# Designing a Minibinder for PorP/SprF

The site on the type IX secretion system membrane protein PorP/SprF poses a mixed chemical problem. A helix rich in aromatic and aliphatic side chains lies beside strands and loops where hydrophobic groups mingle with charges, and a 64-residue, three-helix binder has to suit both surfaces. All structures and binding effects described here come from computation, and none has been measured.

Target sequence: MKKYYLFFILILSSFISEGQNLNYSQFYSSPLNLNPAMTGIGEFGRVGINYRNQWPSFAGGIHYFSSWIDYNLMKSNFSLGLNISNELEEVYKLSTSHLSPSFSYEINLNYKWILRSGAQFSIVDSRLNNDLVFLDQFNSDGTIGSTAENLMVYNNRNYLSLAMGMLAYSEKIWIGGSIYNLNEPNISFTNEKLNLDRLYSFHLGFTIDKLKMSPSLHFKKQSKFKQLDIGTYFNLDPINFGLWYRGVPIDSNNNFNSVISSLGINFKDFIMSYSYDYNFSELSDSGGSHEISIIYNFNFLGKKIPPKNARFLQCPIPNF

Starting binder: SEEEAAKRWFRENLKKLRKMMRMAKAQGMDELPWKASKQNYNLMKDDFPEELQKEFEDFLKEFQ

Co-folded model of the target and the binder:
């Protein structure tokens, strides 16, 4: 019994690690998880939280929680950010936590275009189910054991992950890309290597002021995994509405199709949004996915931007 | 018996794993879980009854 339990939990941990990066459907509401070049892209500072409950009707669901902050350093071209997140898989209580400082640098190419670059350094901790502690407690004499007792089973695994990104934007157009897991870290709980593949992300969009729309797309790839989100935001201040299609087939037969609907409200310095993923095909009975995002824009340092250091362009990416 | 109960538990969890692997394959996210399955099986297969070995090897072939 105990050896079979260890066998399956080690396998199941690989499912969580493969799909952890860039998990929010509201990807612009979690900018430090999308592209580190978006660090401090706001006028002053931002604090955000994100919560996602993925597939609640299937396998107990997965819970994602993030809290993040960034700040635009007014007298320099640098910005700083910090993201703290947790993922919990309900069936085996597998938990993964991230502590992710990020940095960005902004370059004015000309009066029409701004280029940003960014980097992120993540400290990641993954923890196994507490049932492995009972395996150790079974050996009160400490000297004779099964194969499971002879394994060096770590209760947790710490690793480092590196990311980089770039973003170029004008008054109405933006294009960006990022690479997460640049160093392809070893995520194994055993002495065998199990490297996490790089996650490539690409996004672009533009704003149509007359229609109050911001059409955009987001493509991500990790090994065989491919996902394309195409859609738009409708910016009807103080309300915003988003509609997205996920899983557009390009060259591969991807059976993962979803429609994501979002509804947000701007209230003073707060942006609060709810979204729901409706899944088709093989995931149709999963219960979909629910997301909540709350973003607060602040200037608690009380400083005004000096005229020389004021940005000539505001980033056109919607804030929700 | 305890042995038969452990075999039933293994088979129920293999059924769950098979379902998760189908979902991962539909999303193109099956490579890492398959590698983990193969690595852990190679490390631990001698601890399993021969009938469970065959059943898990069939699973590995299905998603290869």

Each candidate carries one or two swaps in the binder and is compared with the working design, the best one so far.

## 1. E31D and M44F

Set against the starting design, this candidate is predicted to be an equivalent binder. In helix 2, Asp31 keeps the glutamate's hydrogen bond to the target's Ser223 and adds contact with Lys224, but still places a negative charge near Asp197. Phe44 retains the target's Phe7 and trades Lys3 for Leu6, Leu10 and Leu151. The more hydrophobic surroundings bring no evident net gain, and neither swap is kept.

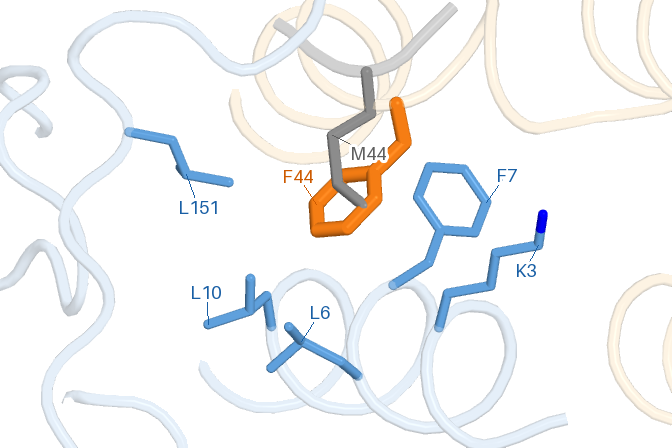
M44F beside the target's Lys3, Leu6, Phe7, Leu10 and Leu151, with the old side chain gray, the new one orange and target residues blue. In every panel, a dashed line is a polar contact in that particular model; the description keeps to bonds found in a majority of the models.

## 2. L17I and L32A

This candidate is predicted to bind far less strongly than the working design. Leu17 in helix 1 rests against the target's Phe8, Ile11 and Phe15, while Leu32 in helix 2 meets Ser14, Glu18 and Leu194. The variant cannot be placed reliably, so its contacts are unknown. Isoleucine branches closer to the backbone and alanine removes most of a side chain; either could spoil the fit.

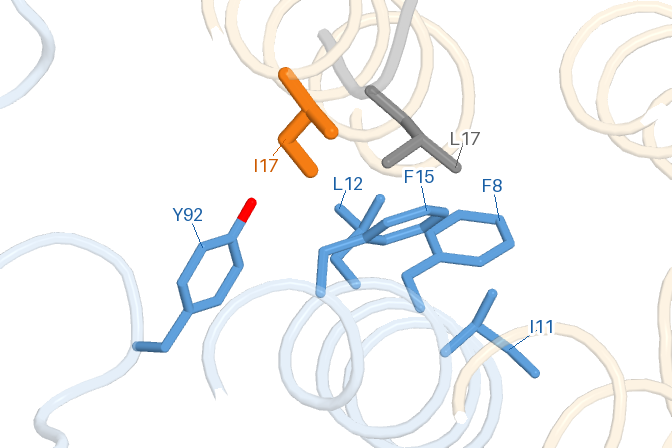
L17I with the target's Phe8, Ile11, Leu12, Phe15 and Tyr92.

## 3. D30A

The predicted effect of D30A on binding is strongly positive. Asp30 in helix 2 only grazes the target's Lys224, whereas Ala30 sits against Phe225. A methyl group plausibly suits that ring better than a carboxylate, which is costly to strip of water, and alanine also favors helices.

Elsewhere, binder Lys19 gains a salt bridge to the target's Asp285, Lys16 reaches Phe58 and Arg22 reaches Phe256. Binder Gln27 leaves Trp55 and Phe256, and Gly28 loses its backbone hydrogen bond to Phe225. This candidate becomes the working design.

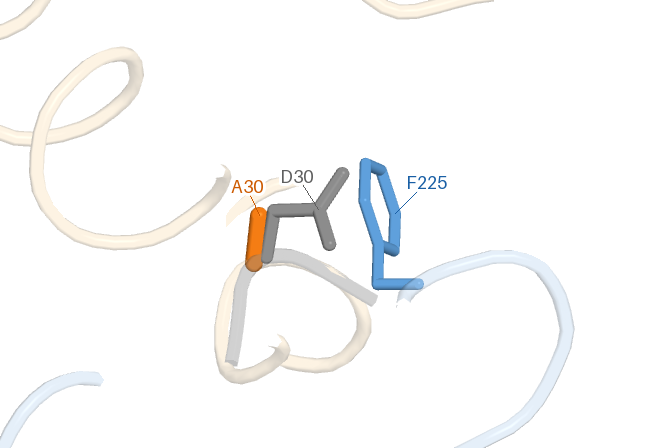
D30A beside the target's Phe225, with the old binder laid onto the new pose.

## 4. E31F and L52M

The likely effect of these swaps is that predicted binding gets much weaker. Phe31 removes the repulsion with the target's Asp197, but gives up the hydrogen bond to Ser223 and contact with Gln222. In helix 3, Leu52 touches the target's Tyr4, while Met52 finds no lasting partner. Binder Phe10 also loses the target's Phe7. Either swap could be responsible, and both are dropped.

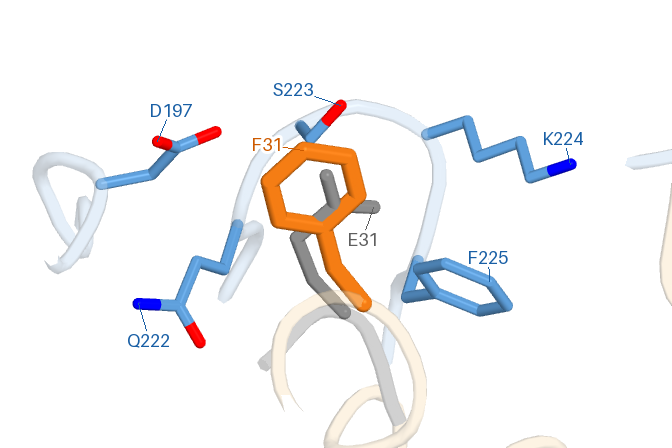
E31F among the target's Asp197, Gln222, Ser223, Lys224 and Phe225.

## 5. G28W and M44D

As a result of G28W and M44D, much of the predicted affinity is lost. Gly28, in the loop after helix 1, lies at the fringe of the target's Gln222, Phe225, Lys226 and Gln227, and Met44 covers Lys3 and Phe7. No trustworthy binding arrangement emerges for the variant. Tryptophan may crowd the turn, or aspartate may be poorly tolerated against an aromatic ring.

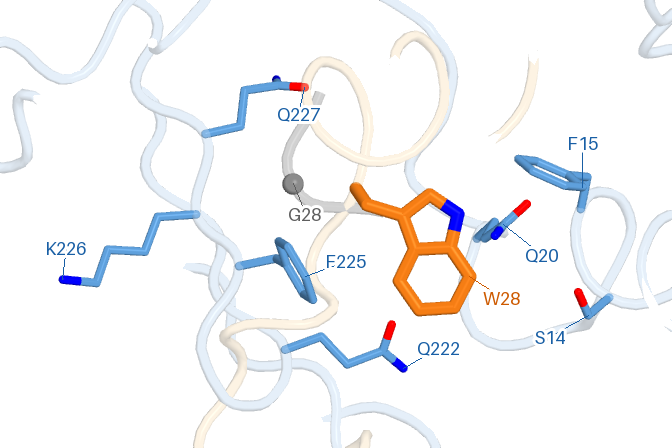
G28W near the target's Gln222, Phe225, Lys226 and Gln227, with the variant laid onto the earlier design's pose.

## 6. F48S

The F48S candidate's computed affinity appears far lower than the working design's. Phe48, in the loop after helix 2, spans the target's Tyr4 and Phe7, but the small, polar serine reaches only Phe7. The binder settles differently: its Ala6 and Trp9 leave Tyr4, and its Ala5 and Trp9 meet the target's Phe138. The phenyl ring therefore seems to anchor this end of the interface.

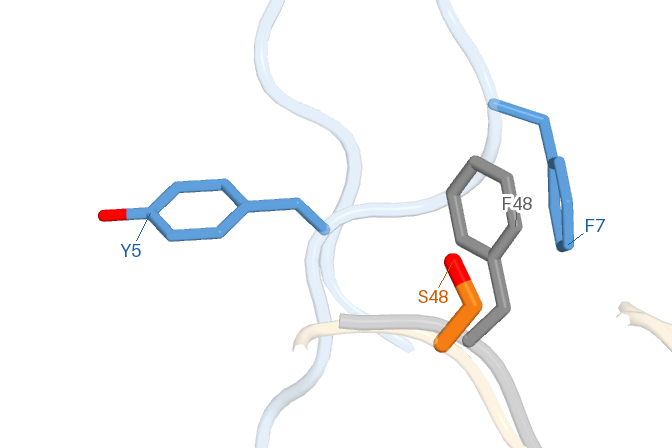
F48S with the target's Tyr5 and Phe7, the old binder laid onto the new pose.

## 7. L43F

Set against the working design, the L43F candidate is a much weaker binder in the prediction. Leu43 in helix 2 lies against the target's Glu192, a contact that Phe43 fails to maintain. Farther away, binder Arg22 loses both Phe256 and its salt bridge to Glu282. A rigid ring may fit this spot less well than leucine, though the local contacts do not explain the distant losses.

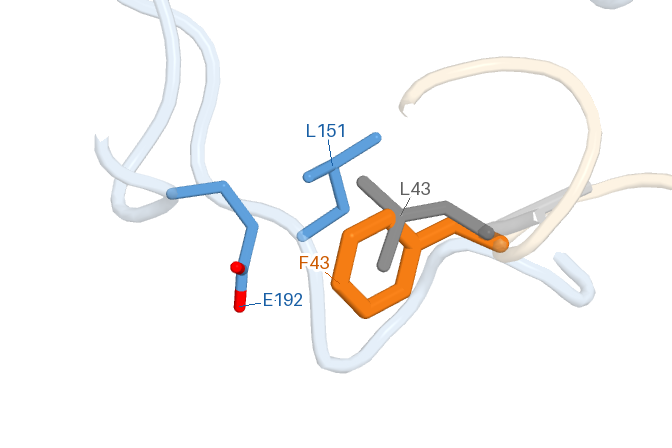
L43F beside the target's Leu151 and Glu192.

## 8. R22K

The R22K candidate is expected to bind about as strongly as the working design. In helix 1, lysine reproduces arginine's contact with the target's Phe256 and its salt bridge to Glu282. A long hydrocarbon stem with a positive tip appears to be what counts, and both residues supply one. Arg22 stays.

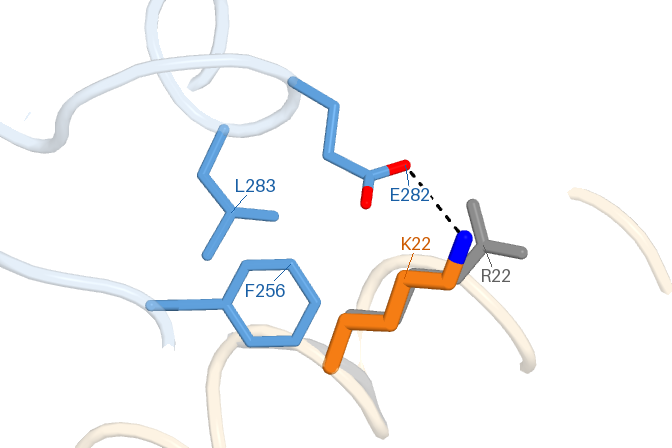
R22K with the target's Phe256, Glu282 and Leu283.

## 9. L52W

The modelled effect of L52W on binding is strongly negative. Trp52 still touches the target's Tyr4, and binder Asp47 gains a backbone hydrogen bond to that residue. However, binder Ala6 loses Tyr4, and Phe10 loses both Tyr4 and Phe7. The bulky indole probably preserves its own contact at its neighbors' expense, so the leucine is retained.

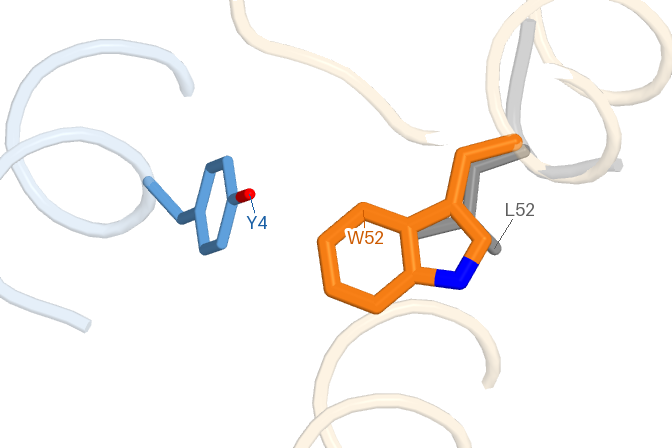
L52W beside the target's Tyr4, with the old binder laid onto the new pose.

## 10. W9F and N40H

With W9F and N40H, binding is predicted to get stronger. In helix 1, Phe9 keeps the target's Met1, Tyr4 and Tyr5 but lets go of Phe8. In helix 2, His40 keeps Phe7 and Leu10 but lets go of Ile11. These contacts do not explain the gain. Compact rings may sit well against the target helix, but neither swap can be credited alone. Both join D30A in the working design.

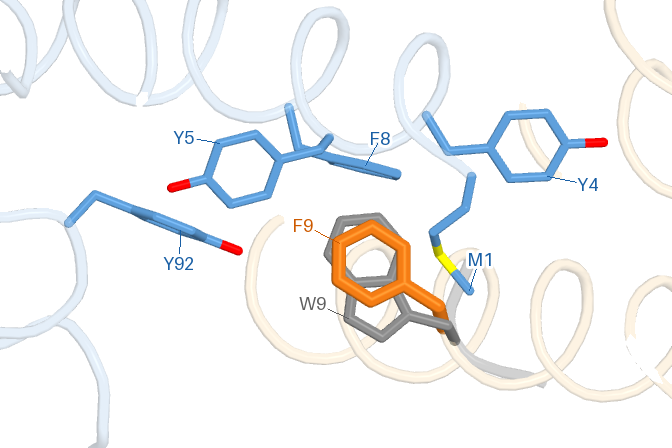
W9F with the target's Met1, Tyr4, Tyr5, Phe8 and Tyr92.

## 11. A30F and P33W

Predicted affinity falls sharply as a result of A30F and P33W. Phe30 does not hold the contact that alanine makes with the target's Phe225. Pro33, also in helix 2, nestles against the target's Ser14 and Phe15, whereas Trp33 reaches Ile16 and Leu12, hydrogen bonding to the latter's backbone. The binder moves, and its Ala6 and Phe9 leave the target's Tyr4. The added bulk probably forces it out of register.

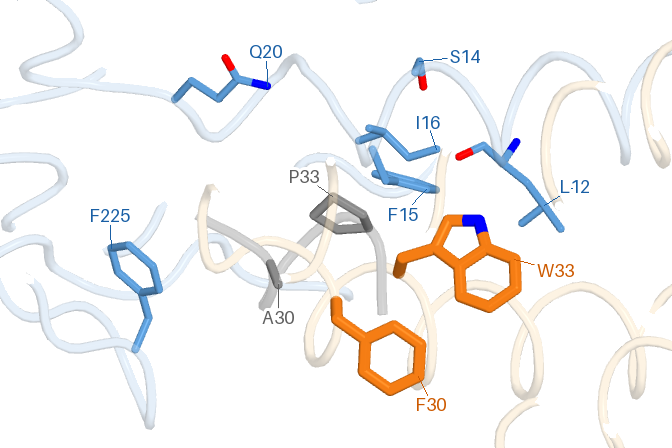
A30F and P33W with the target's Leu12, Ser14, Phe15, Ile16 and Phe225.

## 12. M23Y

The M23Y candidate's modelled affinity is lower than the working design's. Met23 in helix 1 fits among the target's Trp55, Phe58 and Leu283, and tyrosine misses Phe58. Binder Gln27 also loses a hydrogen bond to Gln54, and Asp47 its salt bridge to Lys3. Flexible methionine may follow this uneven hydrophobic surface better than a flat ring can.

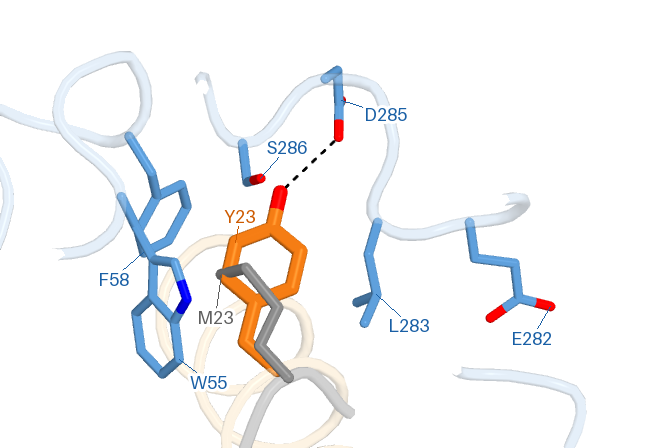
M23Y near the target's Trp55, Phe58 and Leu283.

## 13. A6E and M29L

This candidate and the working design are predicted to be roughly equivalent binders. Glu6 in helix 1 keeps alanine's contact with the target's Tyr4 and adds a hydrogen bond to the Met1 backbone. Position 29, at the start of helix 2, exchanges the target's Asn23 for Lys220. Both positions may be tolerant, or the effects may cancel. Neither swap is carried forward.

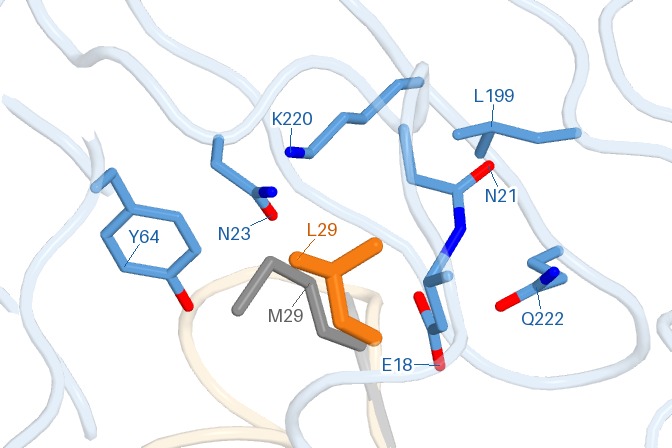
M29L near the target's Glu18, Asn23, Lys220 and Gln222.

## 14. K25Y and L32M

The computed binding of this candidate is weaker than that of the working design. In helix 1, Tyr25 stays against the target's Phe225 and trades Asn254 for Phe256, but replaces lysine's salt bridge to Asp251 with a hydrogen bond. Met32 keeps the target's Ile187, Leu194 and Leu196 and gains Glu18 and Asn195, while both it and binder Pro33 lose Ser14. The lost charge pair or the altered fit could account for the decline.

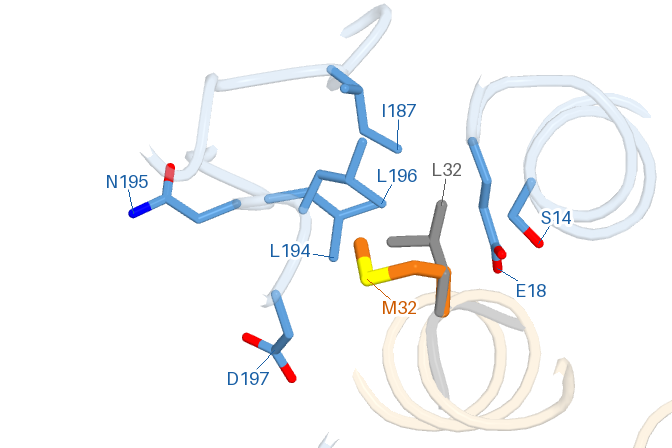
L32M among the target's Ser14, Glu18, Ile187, Leu194, Asn195 and Leu196.

## What the target wants

The best design overall is candidate 10, which carries W9F, D30A and N40H. It is predicted to bind far more strongly than the starting design, and its interface is modelled with confidence.

Final binder: SEEEAAKRFFRENLKKLRKMMRMAKAQGMAELPWKASKQHYNLMKDDFPEELQKEFEDFLKEFQ

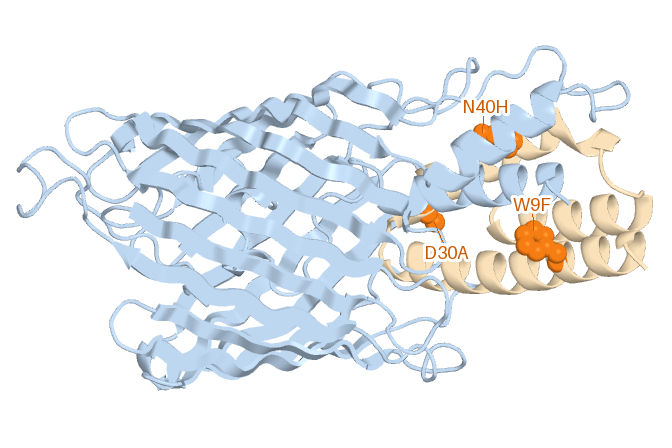
The final complex, with the target pale blue, the binder pale orange and the side chains that differ from the start as orange spheres.

The predictions favor a close-fitting hydrophobic face against the target's first helix. Binder Phe9, Phe10, Phe48 and Leu52 gather around Tyr4, His40 and Met44 meet Phe7, and Leu17 covers Ile11 and Phe15. Position 48 prefers its aromatic ring to serine, and position 52 prefers leucine to tryptophan. Phe9 and His40 are supported as a pair.

Elsewhere, the models favor a small, uncharged residue at binder position 30 against the target's Phe225, flexible methionine at 23 and leucine at 43. Binder Lys19, Arg22 and Lys25 complement the target's Asp285, Glu282 and Asp251, with lysine serving equally at 22. The better designs also retain Gly28, Leu32, Pro33 and a hydrogen-bonding side chain at 31, although these positions change only in paired swaps.

The main predicted hazard is extra bulk. Larger aromatic residues at 23, 43 and 52 each weaken modelled binding, so a hydrophobic site rewards a side chain only when it fits without displacing its neighbors.